Scientist: The target is a DUF465 domain-containing protein from Acidithiobacillaceae: MNDTDRQARIHHLQNRRHALLQRREQRGAPVASIDMELNVVRSELQALYEVGRLQAPHRATQHGFPLQSRG

The starting nanobody, numbered sequentially along its chain, is: EVQLVESGGGLVKPGGSLRLSCAASGFTFSNYIMAWFRQAPGKEREFVSAIGILGVIVYARSVKGRFTISRDNAKNSLYLQMNSLRAEDTAVYYCAAWDVNYNSNSYESFQYWGQGTLVTVSS

Structure prediction before any mutation:
């Protein structure tokens, strides 16, 4: 999974978590069902964050320019 | 067309085992959070287990230690191994899929559902 795809999924899951939390506060909300879905969202977010930590701890001394010259 | 088709349900005695399968088509299976839900007669549908895109697994407390969820992305298939079955596990079991990239005004995350497969645990 590349970083762009990972960040897009994080964004969507964060939005879904927000929507679930808002719904949970509404009168008559199915709290038990919402809490189980929140558990799924939080677990997936944790996994996506952990992938980012393993891939991106500023490893990088990135080199400057690509060597596009004559190959 | 998205399709989820469950199979493997049946009649089993208490303490027995069953393996449920869900065959998926019409979407990129590896990009979806997959789950099992169940519904006993006269009760609301309840969450059983989910498996995420990166393989993170969640179980309802009532099934943890007895049920094992798995997925095979090459076969577009979701599985539920059910062991040490009890009468209270009797229900129709549903496969469900969640496209995390789809923004919805509904509180329900899972957009696609199968028709269900009946599991009866009885003497």
């Amino acid at each position: 999974m590349n970083d762009t795809d990972r960040q897009a999924r994080i964004h969507h899951l964060q939005n879904r978590r927000h929507a679930l939390l808002q719904r949970r506060e509404q009168r008559g909300a199915p709290v038990a069902s919402i809490d189980m879905e929140l558990n799924v969202v939080r677990s997936e977010l944790q996994a996506l964050y952990e992938v980012g930590r393993l891939q991106a701890p500023h490893r990088a001394t990135q080199h400057g320019f690509p060597l596009q010259s004559r190959g | 067309e998205v399709q989820l088709v469950e199979s493997g349900g049946g009649l089993v005695k208490p303490g027995g085992s069953l393996r449920l399968s869900c065959a998926a088509s019409g979407f990129t299976f590896s990009n979806y959070i997959m789950a099992w839900f169940r519904q006993a007669p006269g009760k609301e549908r309840e969450f059983v287990s989910a498996i995420g895109i990166l393989g993170v697994i969640v179980y309802a407390r009532s099934v943890k230690g007895r049920f094992t969820i798995s997925r095979d992305n090459a076969k577009n298939s979701l599985y539920l191994q059910m062991n040490s079955l009890r009468a209270e596990d009797t229900a129709v079991y549903y496969c469900a899929a969640w496209d995390v990239n789809y923004n919805s005004n509904s509180y329900e995350s899972f957009q696609y559902w199968g028709q269900g497969t009946l599991v009866t645990v009885s003497s």

Colleague: The structures and binding effects are predictions, not measurements, and may be mistaken.

Scientist: What happens with N31→R in the binder's CDR1 and N103→D in CDR3?

Colleague: The pair is predicted to boost binding, so this mutant becomes the parent sequence. Binder N31 hydrogen-bonds to target R9. Its replacement, R31, has a backbone hydrogen bond with R9 and adds a salt bridge to target D5. That attraction plausibly outweighs having two positive arginines close together. Position 103 makes no steady contact before or after, though the edits' effects can't be separated.

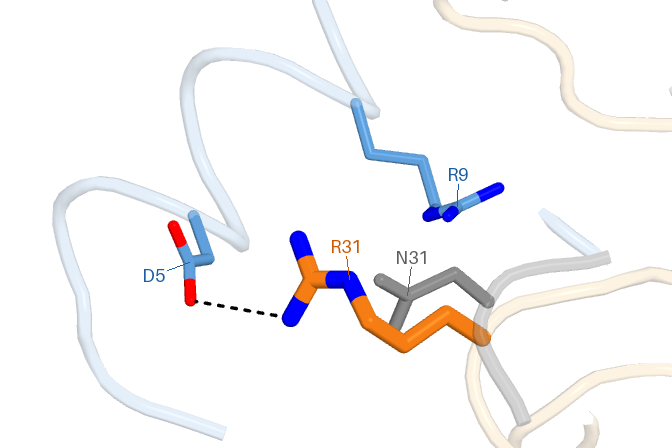
N31→R is shown beside target D5 and R9, with the old side chain gray, the new one orange and target residues blue. Dashes in these pictures mark polar contacts in a single prediction; the text goes by what most predictions agree on, which may be fewer bonds.

Scientist: How about Y59→F in CDR2 with S109→L in CDR3?

Colleague: Predicted binding is essentially unchanged, and the parent sequence stays. Binder Y59 only grazes target M36, and F59 has no lasting contact. Binder S109 hydrogen-bonds to target R16 and E37, whereas leucine rests against both and against V40. The added packing may make up for the lost hydrogen bonds.

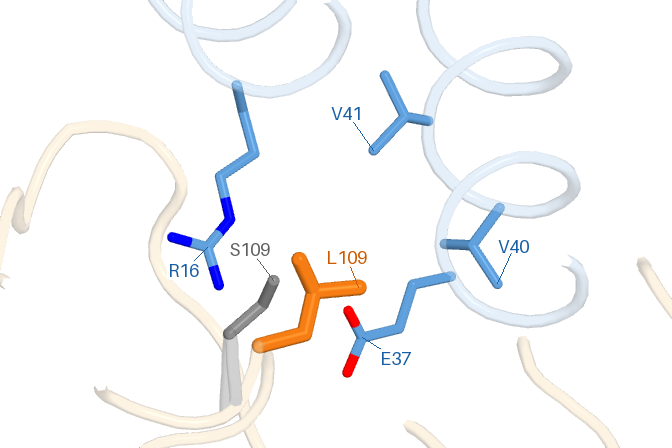
S109→L is shown among target R16, E37, V40 and V41.

Scientist: What do I33→D in CDR1 and G52→R in CDR2 do?

Colleague: They are predicted to destabilize the complex severely, and neither is kept. Binder I33 lies against target V40 and E44, while G52 just brushes E44. The mutant can't be placed reliably, so its contacts are unknown. Aspartate would replace a hydrophobic contact with a negative charge near E44, and arginine may not fit where glycine sits. Either could be responsible.

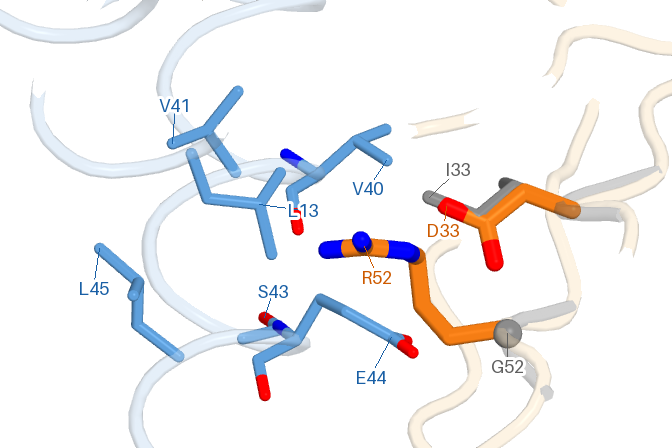
I33→D and G52→R are laid onto the parent sequence's pose, near target V40, V41, S43 and E44.

Scientist: And S106→M with S109→Y, both in CDR3?

Colleague: That combination is computed to be highly unfavorable and is dropped. In the parent sequence, S106 lightly touches target R16 and R23, and S109 hydrogen-bonds to target R16 and E37. No trustworthy arrangement emerges for the mutant. Both edits put large side chains in place of small ones, so crowding is a reasonable guess.

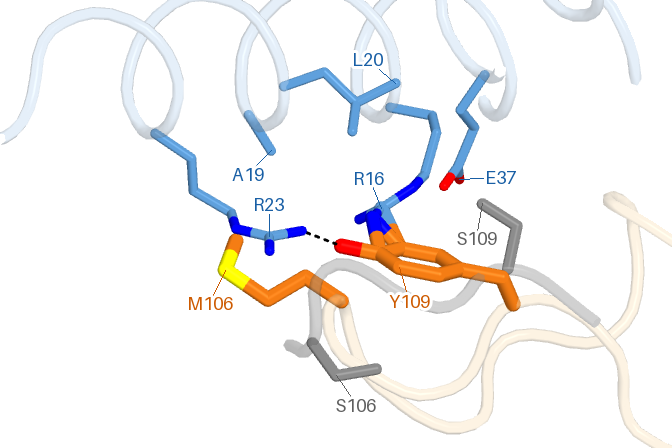
S106→M and S109→Y appear with target R16, A19, L20, R23 and E37.

Scientist: Suppose S109→Y comes with E108→H instead?

Colleague: This mutant is also predicted to diminish binding sharply, leaving the parent sequence in place. Binder E108 only skims target R16 and E37, the residues that S109 bonds with, and the mutant's placement is too uncertain to give new contacts. Tyrosine at 109 is the shared suspect, though it never appears alone. Since leucine is tolerated there, the trouble may be the broad, rigid ring more than the loss of serine.

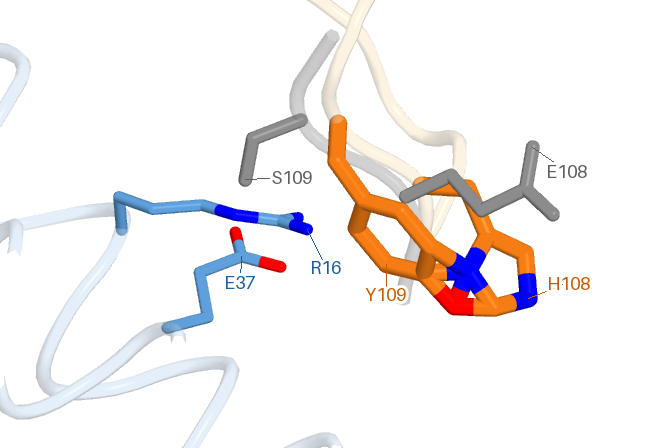
E108→H and S109→Y are drawn beside target R16 and E37.

Scientist: In the same loop, what about S104→E and N105→T?

Colleague: Together they are predicted to diminish binding, so they are set aside. Binder position 104 keeps its backbone hydrogen bond to target R16, and 105 trades a faint touch on target R23 for one on R16. Farther along, binder S109 loses its backbone hydrogen bond to target E37. The edits may alter how the loop sits, with the cost falling on an unedited residue.

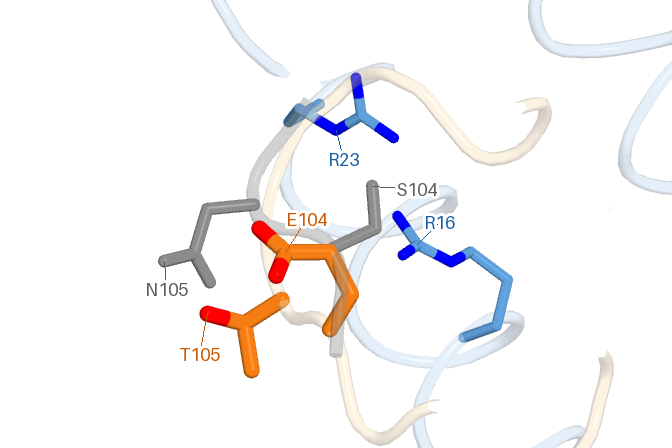
S104→E and N105→T are shown with target R16 and R23.

Scientist: How does the mutant with N101→Y and Y107→D in CDR3 fare?

Colleague: It is predicted to stabilize the complex, and both edits join the parent sequence. Binder N101 rests only on target H12. Tyrosine spreads across target A8, R9 and H12 and hydrogen-bonds to D5, including its backbone. At binder position 107, aspartate gives up tyrosine's contact with target P30, but keeps the backbone bond to R16 and the packing on R23, with which it now forms a salt bridge. A ring lying along a helix and an acid facing an arginine could both contribute.

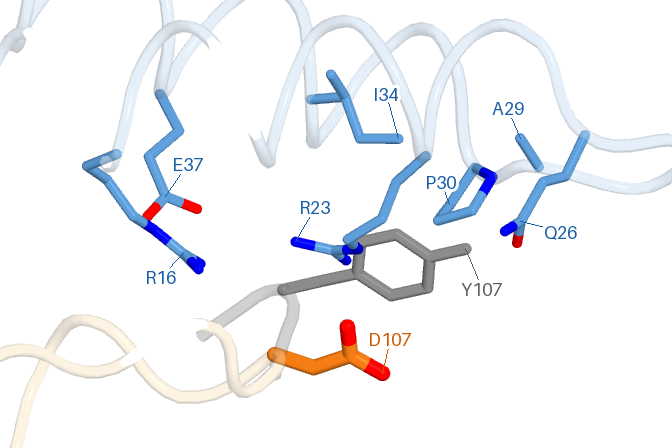
Y107→D is shown amid target residues including R16, R23, P30 and E37.

Scientist: What does D99→I in CDR3 do by itself?

Colleague: It is computed to be strongly unfavorable and isn't retained. Binder D99 has no steady target contact, and isoleucine merely brushes target H12. Yet binder V100 loses its packing on target L13, and Y101 loses its hydrogen bonds to target D5. I infer that D99 helps shape the loop so that its neighbors can reach their partners.

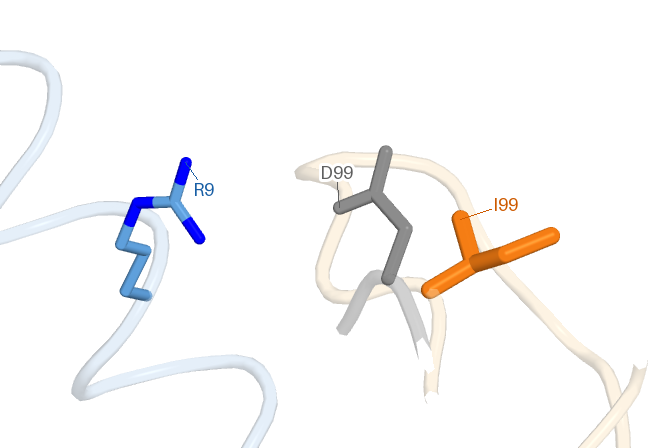
D99→I is drawn with target R9.

Scientist: What comes of D107→Q with S109→H?

Colleague: These edits are predicted to destabilize the complex greatly, so the parent sequence stands. Binder D107 has a salt bridge and packing with target R23, plus a backbone bond to R16, and neutral glutamine holds none of them. Binder H109 packs against and hydrogen-bonds to target E37, but lacks serine's bond to R16. Loosening the hold on both target arginines is a likely cause.

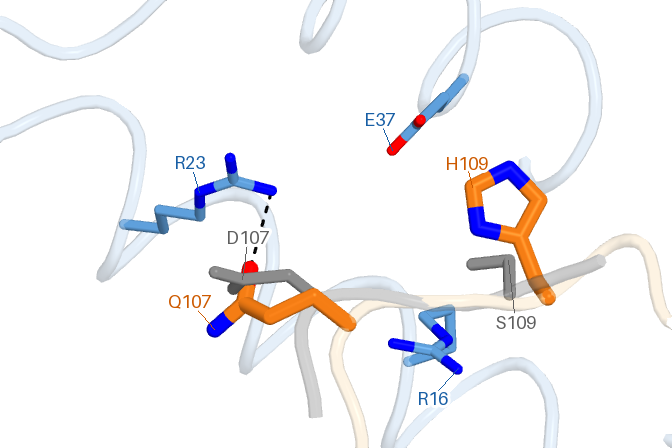
D107→Q and S109→H appear alongside target R16, R23 and E37.

Scientist: Over in CDR2, what about I53→R and L54→Y?

Colleague: The pair is predicted to diminish binding by a wide margin and is discarded. Binder I53 nestles against target M1 and R9. Arginine keeps the backbone bond to target E44, but loses that packing and brings a positive charge near R9. Binder Y54 retains leucine's contacts with target A47 and L48, adding packing on E44 and a hydrogen bond to R9.

The whole binder also shifts. CDR3 gains some packing, but binder R31 loses its backbone bond to target R9, and framework F47 leaves target V40. Charge repulsion or added bulk may drive the shift, and the new contacts apparently don't compensate.

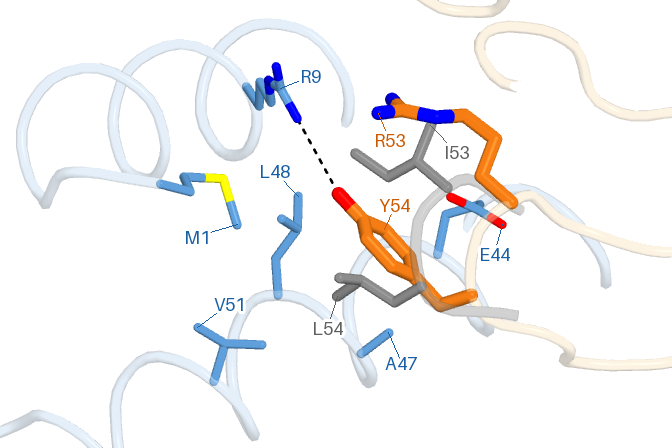
I53→R and L54→Y are shown with target M1, R9, E44, A47, L48 and V51.

Scientist: And I53→E, together with V100→G in CDR3?

Colleague: This mutant is computed to be very unfavorable, and neither edit carries forward. Binder E53 forms a salt bridge with target R9, but gives up isoleucine's packing and sits near negatively charged target E44. Either charge at 53 therefore meets a like charge. Meanwhile, binder V100 packs against target R9, H12 and L13, whereas glycine makes only glancing contacts. Binder Y101 also loses its bonds to target D5 and its contact with A8, so a looser CDR3 may share the blame.

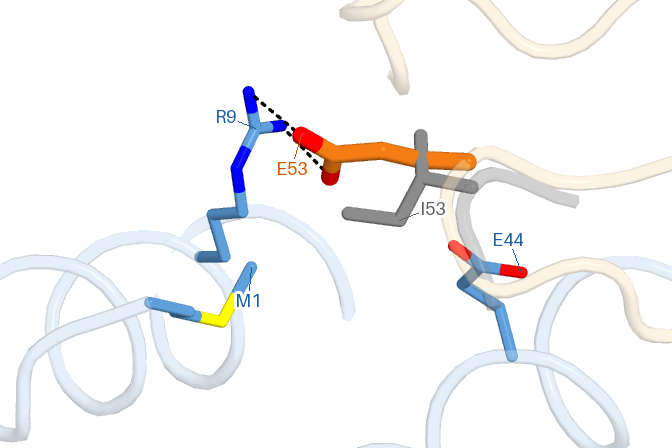
I53→E is drawn among target M1, R9 and E44.

Scientist: What is the effect of W98→H alone, in CDR3?

Colleague: It is predicted to destabilize the complex drastically, so tryptophan stays. Binder W98 lies against target L13, R16 and V41, linking two helical stretches. The histidine mutant has no dependable pose to inspect. Its smaller, more polar ring probably can't cover that largely hydrophobic patch.

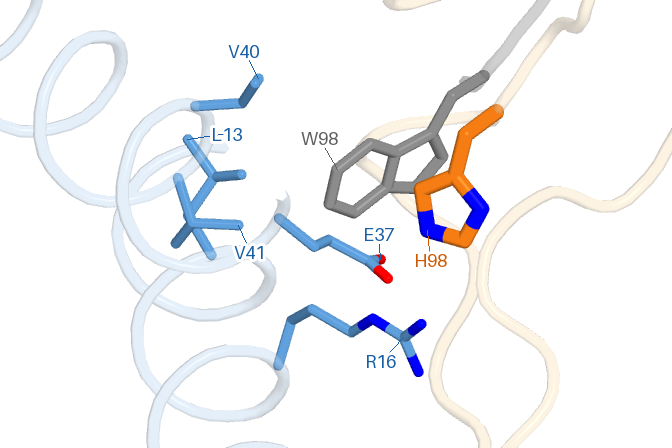
W98→H is shown with target L13, R16, E37, V40 and V41.

Scientist: How about E108→S on its own?

Colleague: That edit is computed to be favorable and enters the parent sequence. Binder E108 scarcely touches target R16, and serine only grazes R16 and E37. The neighbors rearrange, however. Binder S104 gains a backbone bond to target R16, while D107 picks up target P30 and loses its backbone bond to R16 and packing on R23, keeping the salt bridge. Removing a negative charge near target E37 may help, but the contacts don't clearly explain the gain.

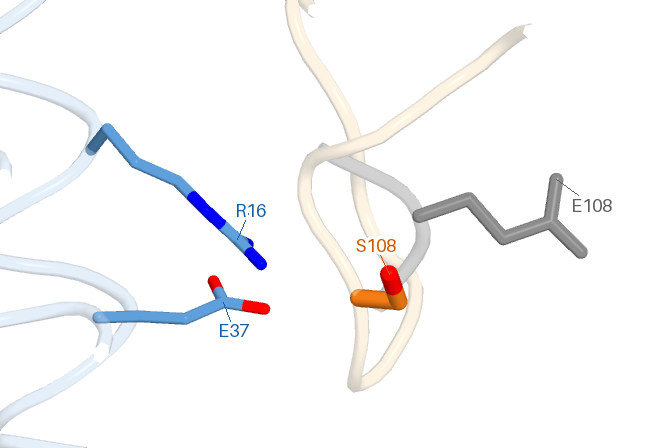
E108→S appears next to target R16 and E37.

Scientist: What if I53→E is paired with Y101→G?

Colleague: The two are predicted to diminish binding steeply, and the parent sequence is unchanged. Binder E53 again forms a salt bridge with target R9 while lying close to E44, this time keeping the packing on R9 but losing M1. Glycine at binder position 101 gives up the bonds to target D5 and the packing along A8, R9 and H12, leaving a faint touch on H12. Binder D107 also swaps its salt bridge with target R23 for a backbone bond and loses P30. Removing the tyrosine looks costly, but its share isn't isolated.

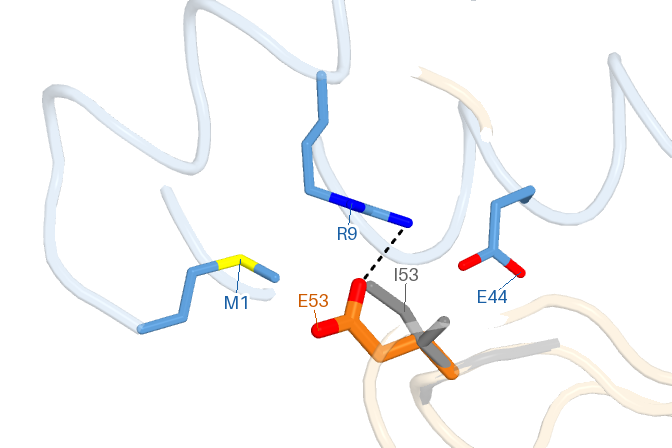
I53→E is pictured beside target M1, R9 and E44.

Scientist: What happens with D103→N, which restores the starting residue?

Colleague: It is computed to be about neutral, so D103 remains. By now binder D103 hydrogen-bonds to target H12, which asparagine only brushes, and the mutant also loses the contact between binder D107 and target P30. Neither contact seems to matter much here. This hints that R31 supplies the gain in the first mutant, although the surrounding sequence now differs.

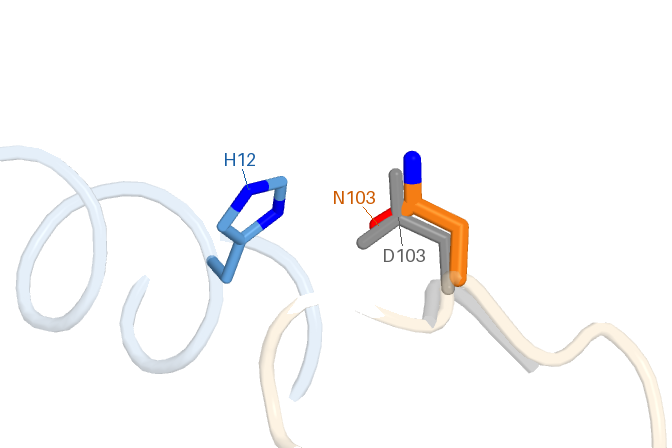
D103→N is shown with target H12.

Scientist: And W98→A with S106→T?

Colleague: They are predicted to destabilize the complex severely and aren't adopted. In the parent sequence, W98 covers target L13, R16, V40 and V41, and S106 has a backbone bond to target R16. The mutant's position on the target is unresolved. Alanine would leave most of that patch uncovered, which fits the result for histidine at 98, though threonine may contribute too.

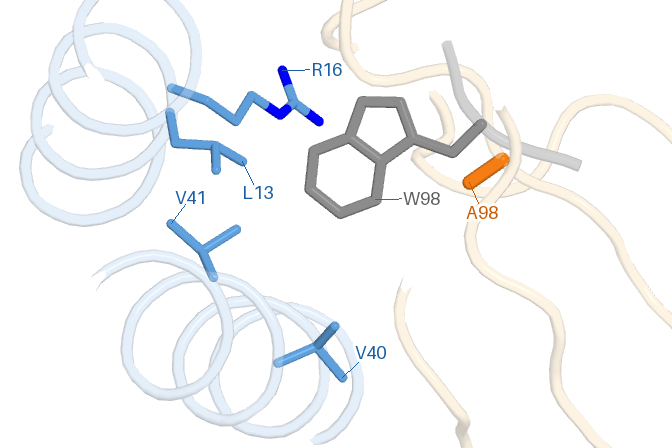
W98→A is drawn with target L13, R16, V40 and V41.

Scientist: Which design comes out best overall?

Colleague: The one carrying N31→R, N101→Y, N103→D, Y107→D and E108→S. Together these are predicted to boost binding greatly over the start, with a confidently modelled interface. Its sequence is: EVQLVESGGGLVKPGGSLRLSCAASGFTFSRYIMAWFRQAPGKEREFVSAIGILGVIVYARSVKGRFTISRDNAKNSLYLQMNSLRAEDTAVYYCAAWDVYYDSNSDSSFQYWGQGTLVTVSS

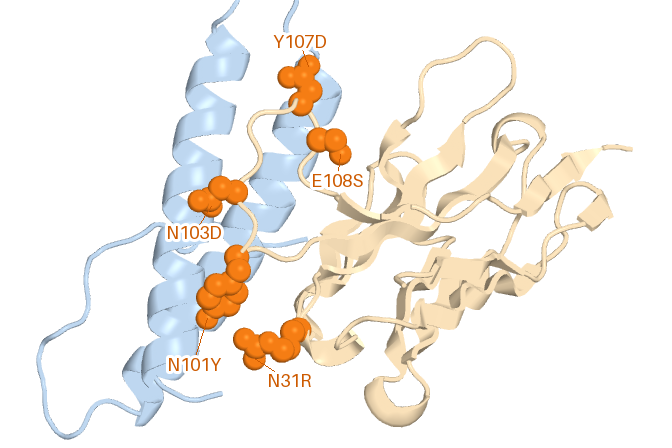
The whole final complex is shown with the target pale blue, the binder pale orange and the side chains that differ from the start as orange spheres.

Scientist: So what does this target want from a binder?

Colleague: The predictions favor a hydrophobic center with matched charges around it. Binder W98 covers target L13, R16, V40 and V41, while binder I33, F47, A50 and V58 gather around V40. Nonpolar binder residues extend that surface, with I53 on target M1 and R9, L54 on A47 and L48, and V100 on R9 and L13.

Around this center, they favor arginine at binder position 31 for target D5, a tyrosine at 101 that packs along the helix and bonds to D5, and an acid at 107 for target R23. Serine suits binder positions 108 and 109, with leucine apparently tolerated at 109, and 103 takes aspartate or asparagine. Binder D99 is worth keeping despite its lack of steady target contact.

The clearest things to avoid are shrinking W98 and putting isoleucine at 99. With less certainty, because the edits come in pairs, the predictions also disfavor charges at binder positions 33, 52 and 53, rings at 109, and glycine at 100 or 101.